Mutations in an antibody Fv against an ASCH domain-containing protein

The target is an ASCH domain-containing protein: MIINGIEITKGLIVDKPWIDLILNGEKTWEMRTYSTKYRGQFALIEKGTGLIVGVSTLVDALNPLLPNELMLFFEKHRVDYKSQPELLKWNTPWVLDQSHRVTPTKYKHKQGAVIWVNL

The starting Fv, numbered sequentially along each chain: VH: EVQLVQSGAEVKKPGSSVKVSCKASGYDFDEYVIHWVRQAPGQGLEWIGEILVFKSQTKYNQKFKDRATLTVDKSTSTAYMELSSLRSEDTAVYYCARSDIDKEGIAFDVWGQGTLVTVSS VL: DIQMTQSPSSVSASVGDRVTITCKASQSIGKYLAWYQQKPGKSPKLLIYKTGYRASGVPSRFSDSGSGTDFTLTISSLQPEDFATYFCQQHASLPLTFGGGTKVEIK

The two are predicted to dock like this:
Amino acid sequence: MIINGIEITKGLIVDKPWIDLILNGEKTWEMRTYSTKYRGQFALIEKGTGLIVGVSTLVDALNPLLPNELMLFFEKHRVDYKSQPELLKWNTPWVLDQSHRVTPTKYKHKQGAVIWVNL
Amino acid sequence: EVQLVQSGAEVKKPGSSVKVSCKASGYDFDEYVIHWVRQAPGQGLEWIGEILVFKSQTKYNQKFKDRATLTVDKSTSTAYMELSSLRSEDTAVYYCARSDIDKEGIAFDVWGQGTLVTVSS
Amino acid sequence: DIQMTQSPSSVSASVGDRVTITCKASQSIGKYLAWYQQKPGKSPKLLIYKTGYRASGVPSRFSDSGSGTDFTLTISSLQPEDFATYFCQQHASLPLTFGGGTKVEIK
């Protein structure tokens, strides 16, 4: 799929408020339970809308962090682990760069799609 | 067409080991997590552990960490669960199941057919 | 470990009845709960995950609700093919844990 003149083949579904923080450049770590081998550009899909609302670049995936380490990096991940301990499973930072908004665009979701939606 | 196909039933003696295979087809094996779950006859489900396929990275239920070994062979798209020092209470149907790496939906969307392991003297 | 307590252990109902199954977590799991259906001799089948997200192909008569520690699965109009055992599973933290199951029997 072509977005802003660039072919993008992967999308990631992210919920509010974190998707807005990523798009504004305030959240540079997308926290996940697992690492990923993917590197490169991907579309940001706002959960529940069926719309691509931005683009980002996955530049690294760090080793899982311990709970005390997660507390040190709020400015990167913007997850309030103290108030929501069920989120501690999100201990693996996916490091993002060059996140920006695009004109919202519909995409076709295939059944059985992974966290990486193929576009 | 997405499938997990497991090896056949096994009968084992106490103290021995069993290795169950789980062959994946119809999807990119490297992009998923494989979980192992067992069910004793007439009972509930018990999670044994998981393996993140592309890194071969494992996490185990503490109950099993000294006896269970999860591995993958990426060239054949096959996951393995080995359980050692078998006891009669290990008699169960053993399932493999996959999940994606989605932070929002870690649930088992595809299951293997199950492998009955019977441990008897 | 998070204990999942499921009730009732069994229920007998007629076709067309509304069936409600409850599941309680020993600590908050947010909405990270899944429901599975298991028919005799078969592997479990995913019905619902993350409370409210029905898996592909699952009839709309299956719904759930809850947040935190208390969850319900509802079958709004029981059908003959719904005879099965139902399990909840939390997916908030490791180890992943399941409820003890609820056997639904058709009268």

However plausible, the structures and binding effects described here are computed predictions, not measurements.

Round 1. In the variant with heavy-chain F54Q and I101S, the predicted hold on the target is weaker than in the starting design. Originally, F54 lies against target S35, T36 and K37, and I101 against target Y34, T36, W94 and I115. The variant cannot be placed reliably on the target. Losing nonpolar surface is a likely cause, although the two mutations cannot be judged separately. The starting Fv remains the working design.

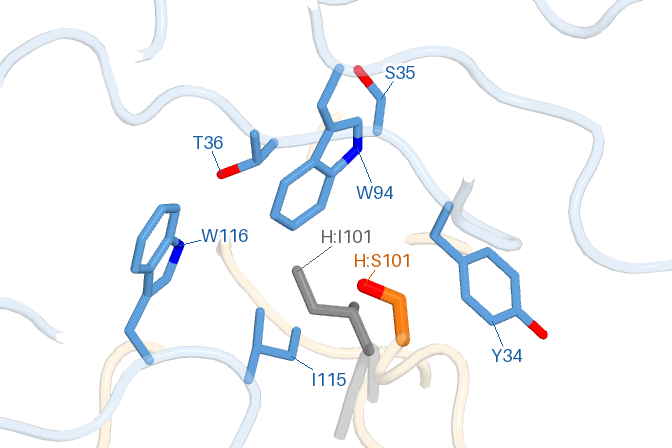
Heavy-chain I101S, with the old side chain in gray, the new one in orange, and target residues including Y34, T36, W94 and I115 in blue. These views use one predicted model apiece and draw its polar contacts as dashes; the text follows the consensus of the predictions, so the two can differ.

Round 2. The light-chain A92M variant brings no predicted gain or loss. Alanine in CDR-L3 only grazes target E86 and K89. Methionine settles against E86, but light-chain Y32 and S56 lose their packing with target L87 and Q111, respectively. These changes may offset each other, and alanine stays.

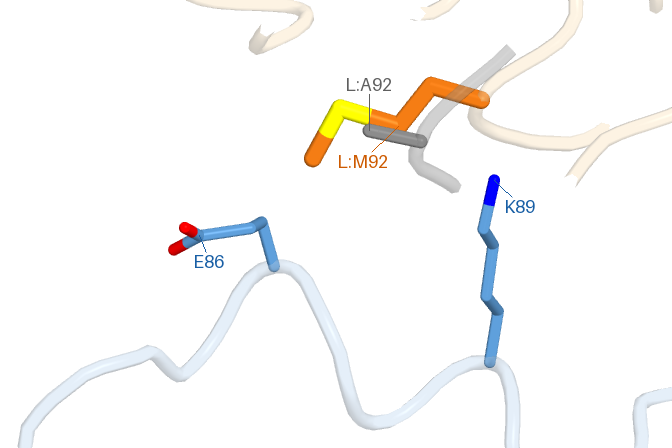
Light-chain A92M with target E86 and K89.

Round 3. Light-chain L94W is evaluated next, and the result is a tighter predicted binder than the working design. Leucine makes no lasting contact from this CDR-L3 position, whereas tryptophan rests against target T33, Y34 and K89. Its broad indole ring probably covers surface that leucine cannot reach, outweighing losses elsewhere that include the salt bridge from heavy-chain E31 to target K10. The mutation is carried forward.

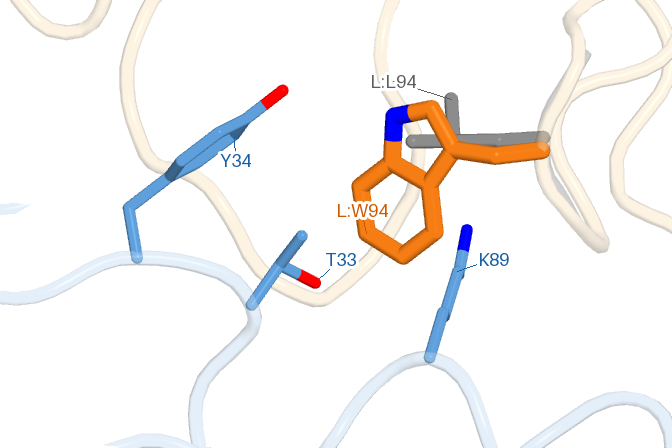
Light-chain L94W with target T33, Y34 and K89.

Round 4. Heavy-chain K103R with light-chain W94Y yields a binder expected to grip less firmly than the working design. In CDR-H3, K103 forms a salt bridge with target E30 and lies against R32 and W90, while arginine here only skims the target. Light-chain Y94 hydrogen-bonds to target Y34 but gives up the indole's packing. Either loss could be responsible, and neither mutation is kept.

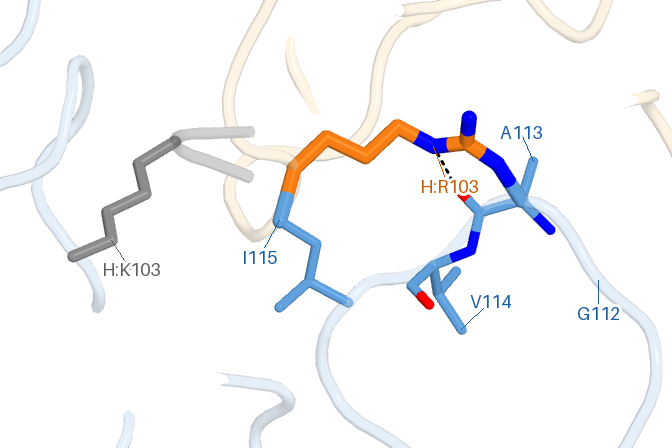
Heavy-chain K103R near target G112, A113, V114 and I115, with the old binder laid onto the new pose.

Round 5. Relative to the working design, heavy-chain K55T makes the Fv a poorer predicted binder. This CDR-H2 lysine brushes target S35 and N63, and the shorter threonine brushes only S35. So small a local change does not readily explain the result, though heavy-chain D100 also loses its packing with target V114, and light-chain S56 its hydrogen bond to target Q111. Lysine is retained.

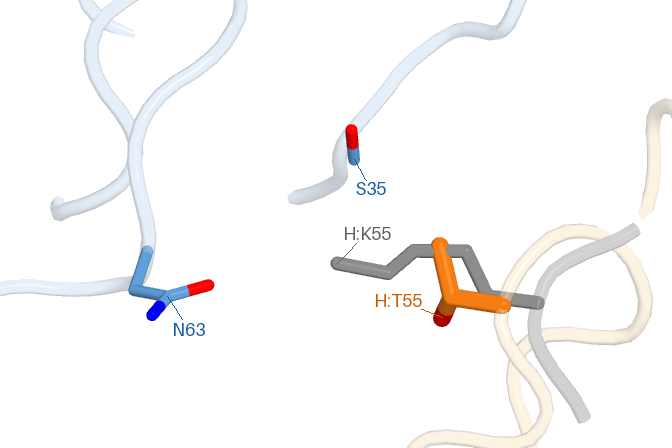
Heavy-chain K55T with target S35 and N63.

Round 6. In the variant combining heavy-chain E50Q and F54P with light-chain G30L and Y32W, the modelled hold is weaker. The Fv docks differently. Heavy-chain Q50 loses glutamate's hydrogen bond and packing with target Y34, and P54 meets that tyrosine instead of covering target S35 to K37. Light-chain W32 lies against target P67, P85 and L88, away from tyrosine's partners E86 and K89, while light-chain L30 remains peripheral. No single mutation can be blamed, and all are discarded.

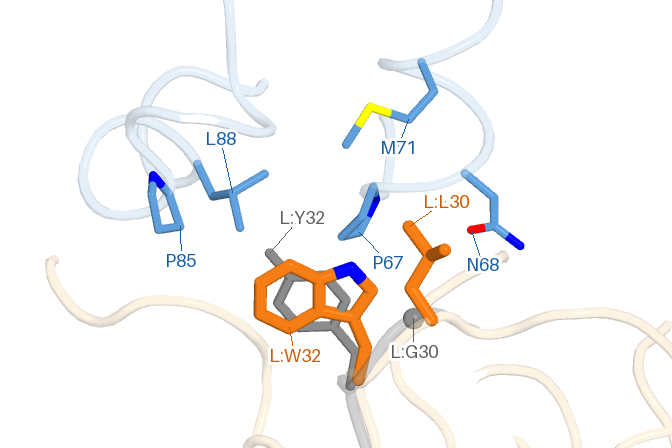
Light-chain Y32W and G30L near target P67, N68, M71, P85 and L88, with the old binder laid onto the new pose.

Round 7. The heavy-chain Y32S variant is a keeper, predicted to bind better. Neither side chain makes much contact: tyrosine grazes target G112, and serine V114. Nearby in CDR-H1, however, heavy-chain E31 gains hydrogen bonds to target T36 and the K37 backbone, and heavy-chain D30 comes against K37. The smaller residue may let the loop settle closer, although CDR-H3 gives up some packing.

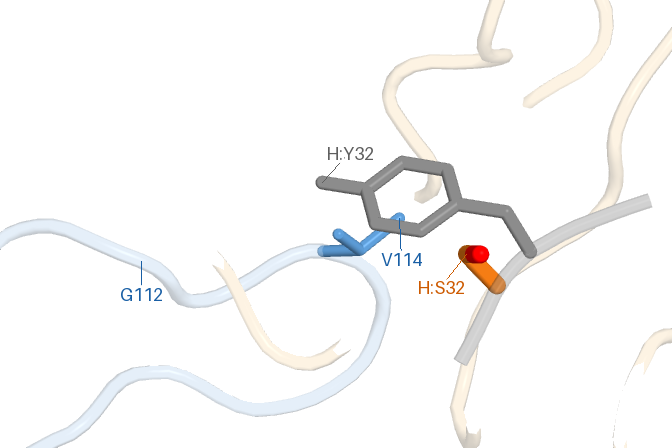
Heavy-chain Y32S with target G112 and V114.

Round 8. Light-chain A92N is evaluated, and the result is predicted to bind about as tightly as the working design. Asparagine hydrogen-bonds to target K89, which alanine scarcely reaches. Such a bond may do little more than replace bonds to water. The mutation is not adopted.

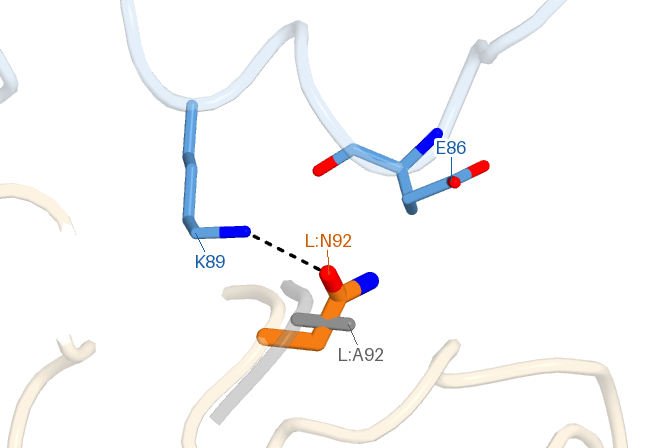
Light-chain A92N with target E86 and K89.

Round 9. Heavy-chain S32M yields a binder computed to grip less firmly than the working design. Methionine makes fuller contact with target V114 than serine does, but heavy-chain E31 loses its hydrogen bonds to target T36 and the K37 backbone. The added bulk appears to gain packing at the expense of a neighbor's more useful polar contacts. Serine stays.

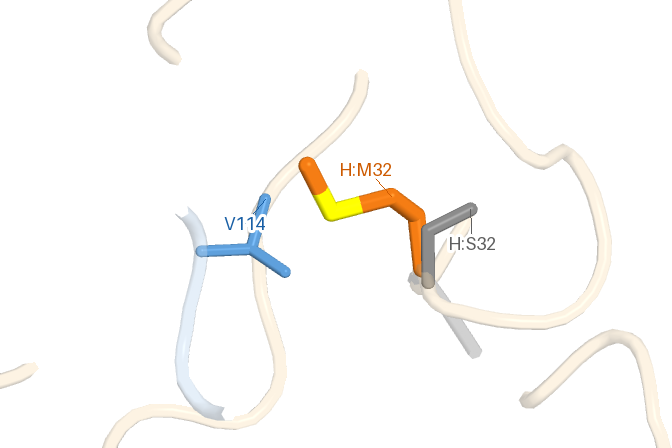
Heavy-chain S32M with target V114.

Round 10. Relative to the working design, heavy-chain E31L gives a poorer predicted binder. Glutamate hydrogen-bonds to target T36 and the backbone of K37 and Y38. Leucine still leans on K37, but its hydrocarbon side chain cannot form those bonds. This suggests that the site needs a polar partner, and glutamate is retained.

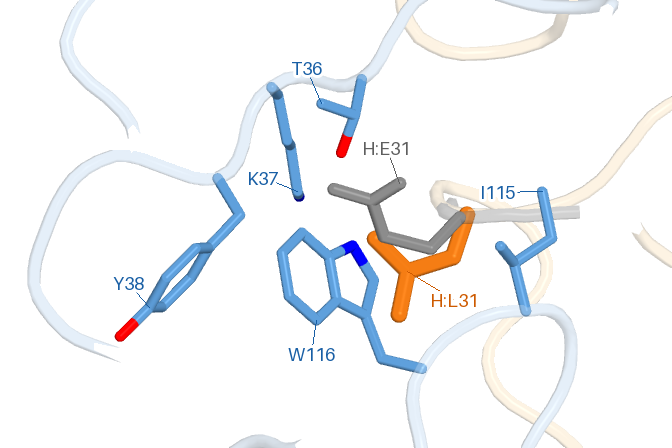
Heavy-chain E31L with target T36, K37 and Y38.

Round 11. In the heavy-chain V33L and K103Y variant, the predicted hold is weaker. Leucine meets target Y34 just as valine does. Tyrosine preserves lysine's packing with target R32 and W90 and reaches V14 and the D15 backbone, but forfeits the salt bridge to E30. The lost charge pair is a plausible cause, though the larger leucine may also contribute. Both mutations are dropped.

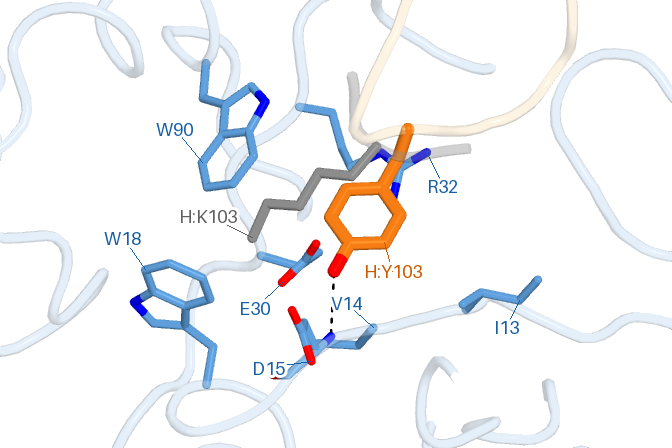
Heavy-chain K103Y with target V14, D15, E30, R32 and W90.

Round 12. The variant with heavy-chain K103R alone shows no computed gain or loss. Arginine keeps the salt bridge to target E30 and the contact with W90, trades packing against R32 for W18, and approaches the like-charged K27. Either cation seems to serve. This points toward light-chain W94Y, or the combination, as the difficulty in round 4, although the working design has since changed. Lysine stays.

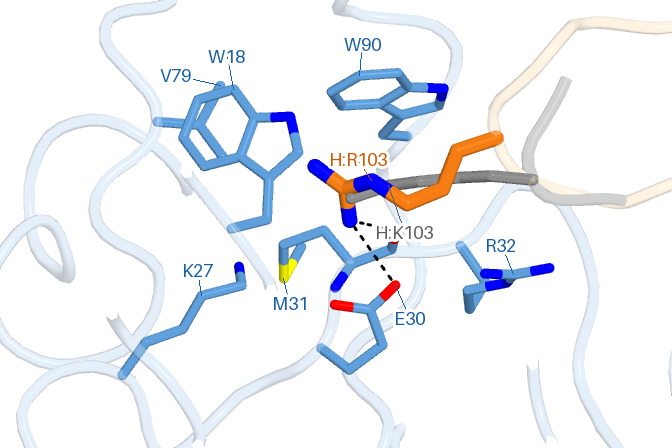
Heavy-chain K103R with target W18, K27, E30, R32 and W90.

Round 13. Heavy-chain E50W and E104Y are evaluated together, and the predicted binding is about as tight as the working design's. W50 still lies against target Y34, whose hydrogen bond passes from heavy-chain E50 to heavy-chain H35. Y104 exchanges a salt bridge with target K47 for packing against D15, K47 and W90 and a hydrogen bond to the D15 backbone. Aromatic contact may compensate for the polar losses. Neither mutation is adopted.

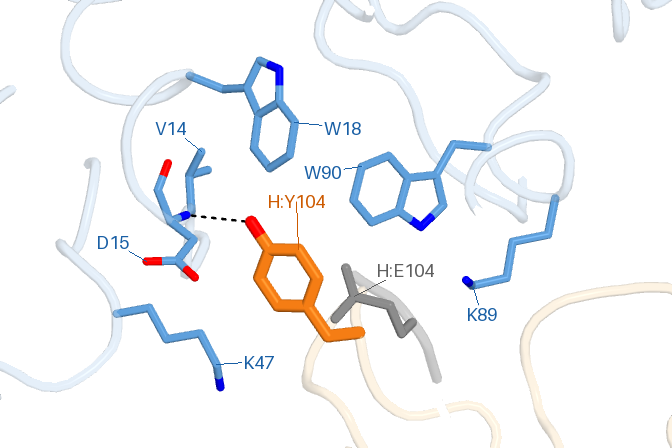
Heavy-chain E104Y with target D15, K47 and W90.

Round 14. Heavy-chain H35F with light-chain G30S yields a binder expected to grip more firmly than the working design. Serine in CDR-L1 rests against target E86, which glycine hardly reaches. Phenylalanine, like histidine, only brushes target Y34, so any benefit from it may lie in packing within the Fv. The contacts do not settle which matters, and both are carried forward.

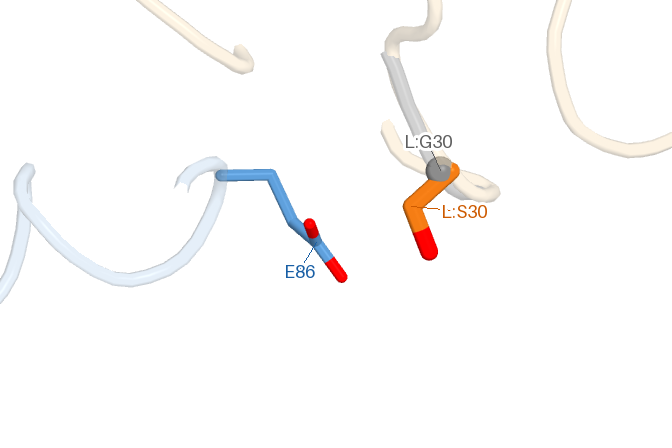
Light-chain G30S with target E86.

Round 15. Relative to the working design, heavy-chain S32Y and D102N with light-chain S30G and H91D make the Fv a better predicted binder. The pose shifts. Whereas heavy-chain D102 grazes target R32, N102 pairs backbone to backbone with target I115, hydrogen-bonds to the W116 backbone and lies against that residue. Light-chain D91 turns histidine's faint contact with target K89 into a salt bridge and a backbone hydrogen bond. The other two mutations restore starting residues, and heavy-chain E31 again loses its hydrogen bonds to target T36 and K37. The new contacts presumably outweigh that loss, but no mutation is isolated. All four are kept.

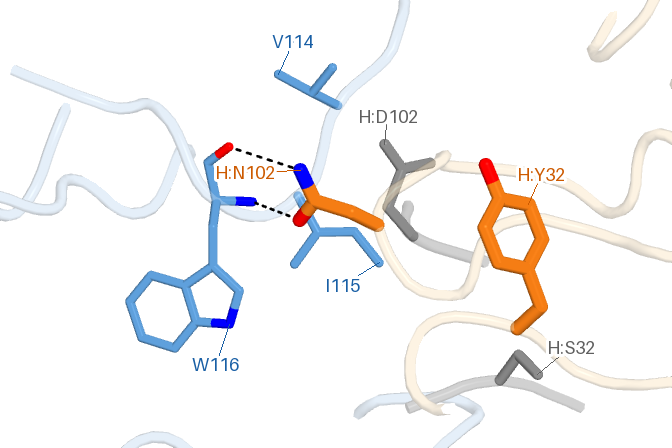
Heavy-chain D102N and S32Y near target V114, I115 and W116, with the old binder laid onto the new pose.

Round 16. In the light-chain Y32R and Y53Q variant, the modelled hold is weaker. Y32 spans target E86 and K89, but arginine meets only E86, and light-chain D91 loses its salt bridge to K89, perhaps disturbed by the added positive charge. Glutamine in CDR-L2 gives up tyrosine's contact with target G112 and A113. Either ring could matter, and both are retained.

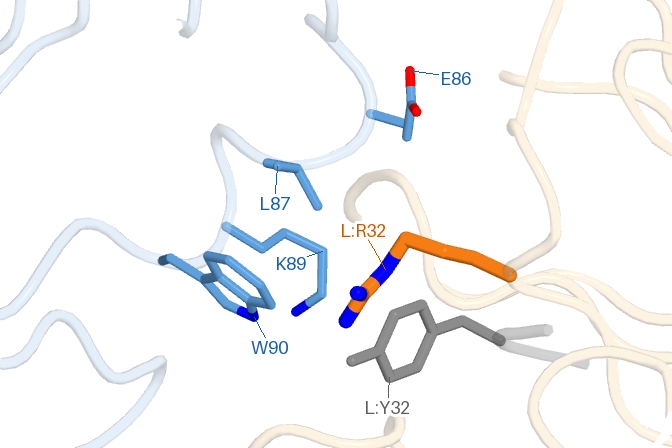
Light-chain Y32R with target E86, L87, K89 and W90.

Round 17. The light-chain W94F variant offers neither gain nor loss in predicted binding. Phenylalanine covers target T33 and K89 as tryptophan does, suggesting that a smaller nonpolar ring suffices in this pose. Tryptophan stays.

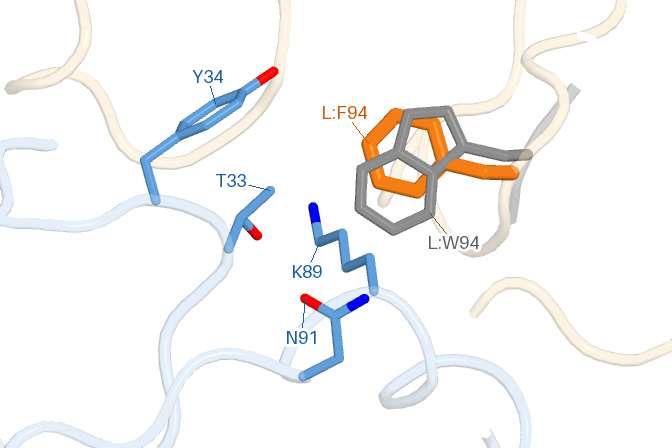
Light-chain W94F with target T33, Y34, K89 and N91.

The best design overall is the working design from round 15: VH: EVQLVQSGAEVKKPGSSVKVSCKASGYDFDEYVIFWVRQAPGQGLEWIGEILVFKSQTKYNQKFKDRATLTVDKSTSTAYMELSSLRSEDTAVYYCARSDINKEGIAFDVWGQGTLVTVSS VL: DIQMTQSPSSVSASVGDRVTITCKASQSIGKYLAWYQQKPGKSPKLLIYKTGYRASGVPSRFSDSGSGTDFTLTISSLQPEDFATYFCQQDASWPLTFGGGTKVEIK

It differs from the start by heavy-chain H35F and D102N and light-chain H91D and L94W. It is predicted to bind far better, through a confidently modelled interface.

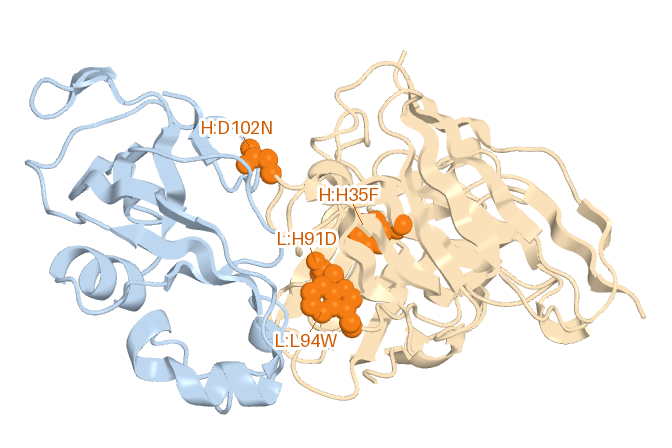
The final complex, with the target in pale blue, the binder in pale orange and side chains that differ from the start as orange spheres.

Along target T33 to K37, the predictions favor nonpolar cover flanked by acidic groups. Heavy-chain V33, E50 and L52 surround target Y34, heavy-chain F54 covers the next stretch, and heavy-chain D30 and E31 pair with target K37. Around target E86 and K89, they favor light-chain tyrosine at 32, aspartate at 91, and tryptophan or phenylalanine at 94. At target A113 to W116, they favor backbone hydrogen bonding from heavy-chain N102 and E104. Among these, single mutations support only heavy-chain 31 and light-chain 94; the rest are inferred from combined mutations or modelled contacts.

The predictions disfavor leucine at heavy-chain 31, threonine at heavy-chain 55, and the joint loss of heavy-chain F54 and I101 or of light-chain Y32 and Y53. Serine at heavy-chain 32 is favored over bulkier residues before the pose shifts, yet the final design accommodates tyrosine. Extra contact at light-chain 92 brings no predicted benefit, and new packing is best avoided where it costs a neighbor its hydrogen bonds.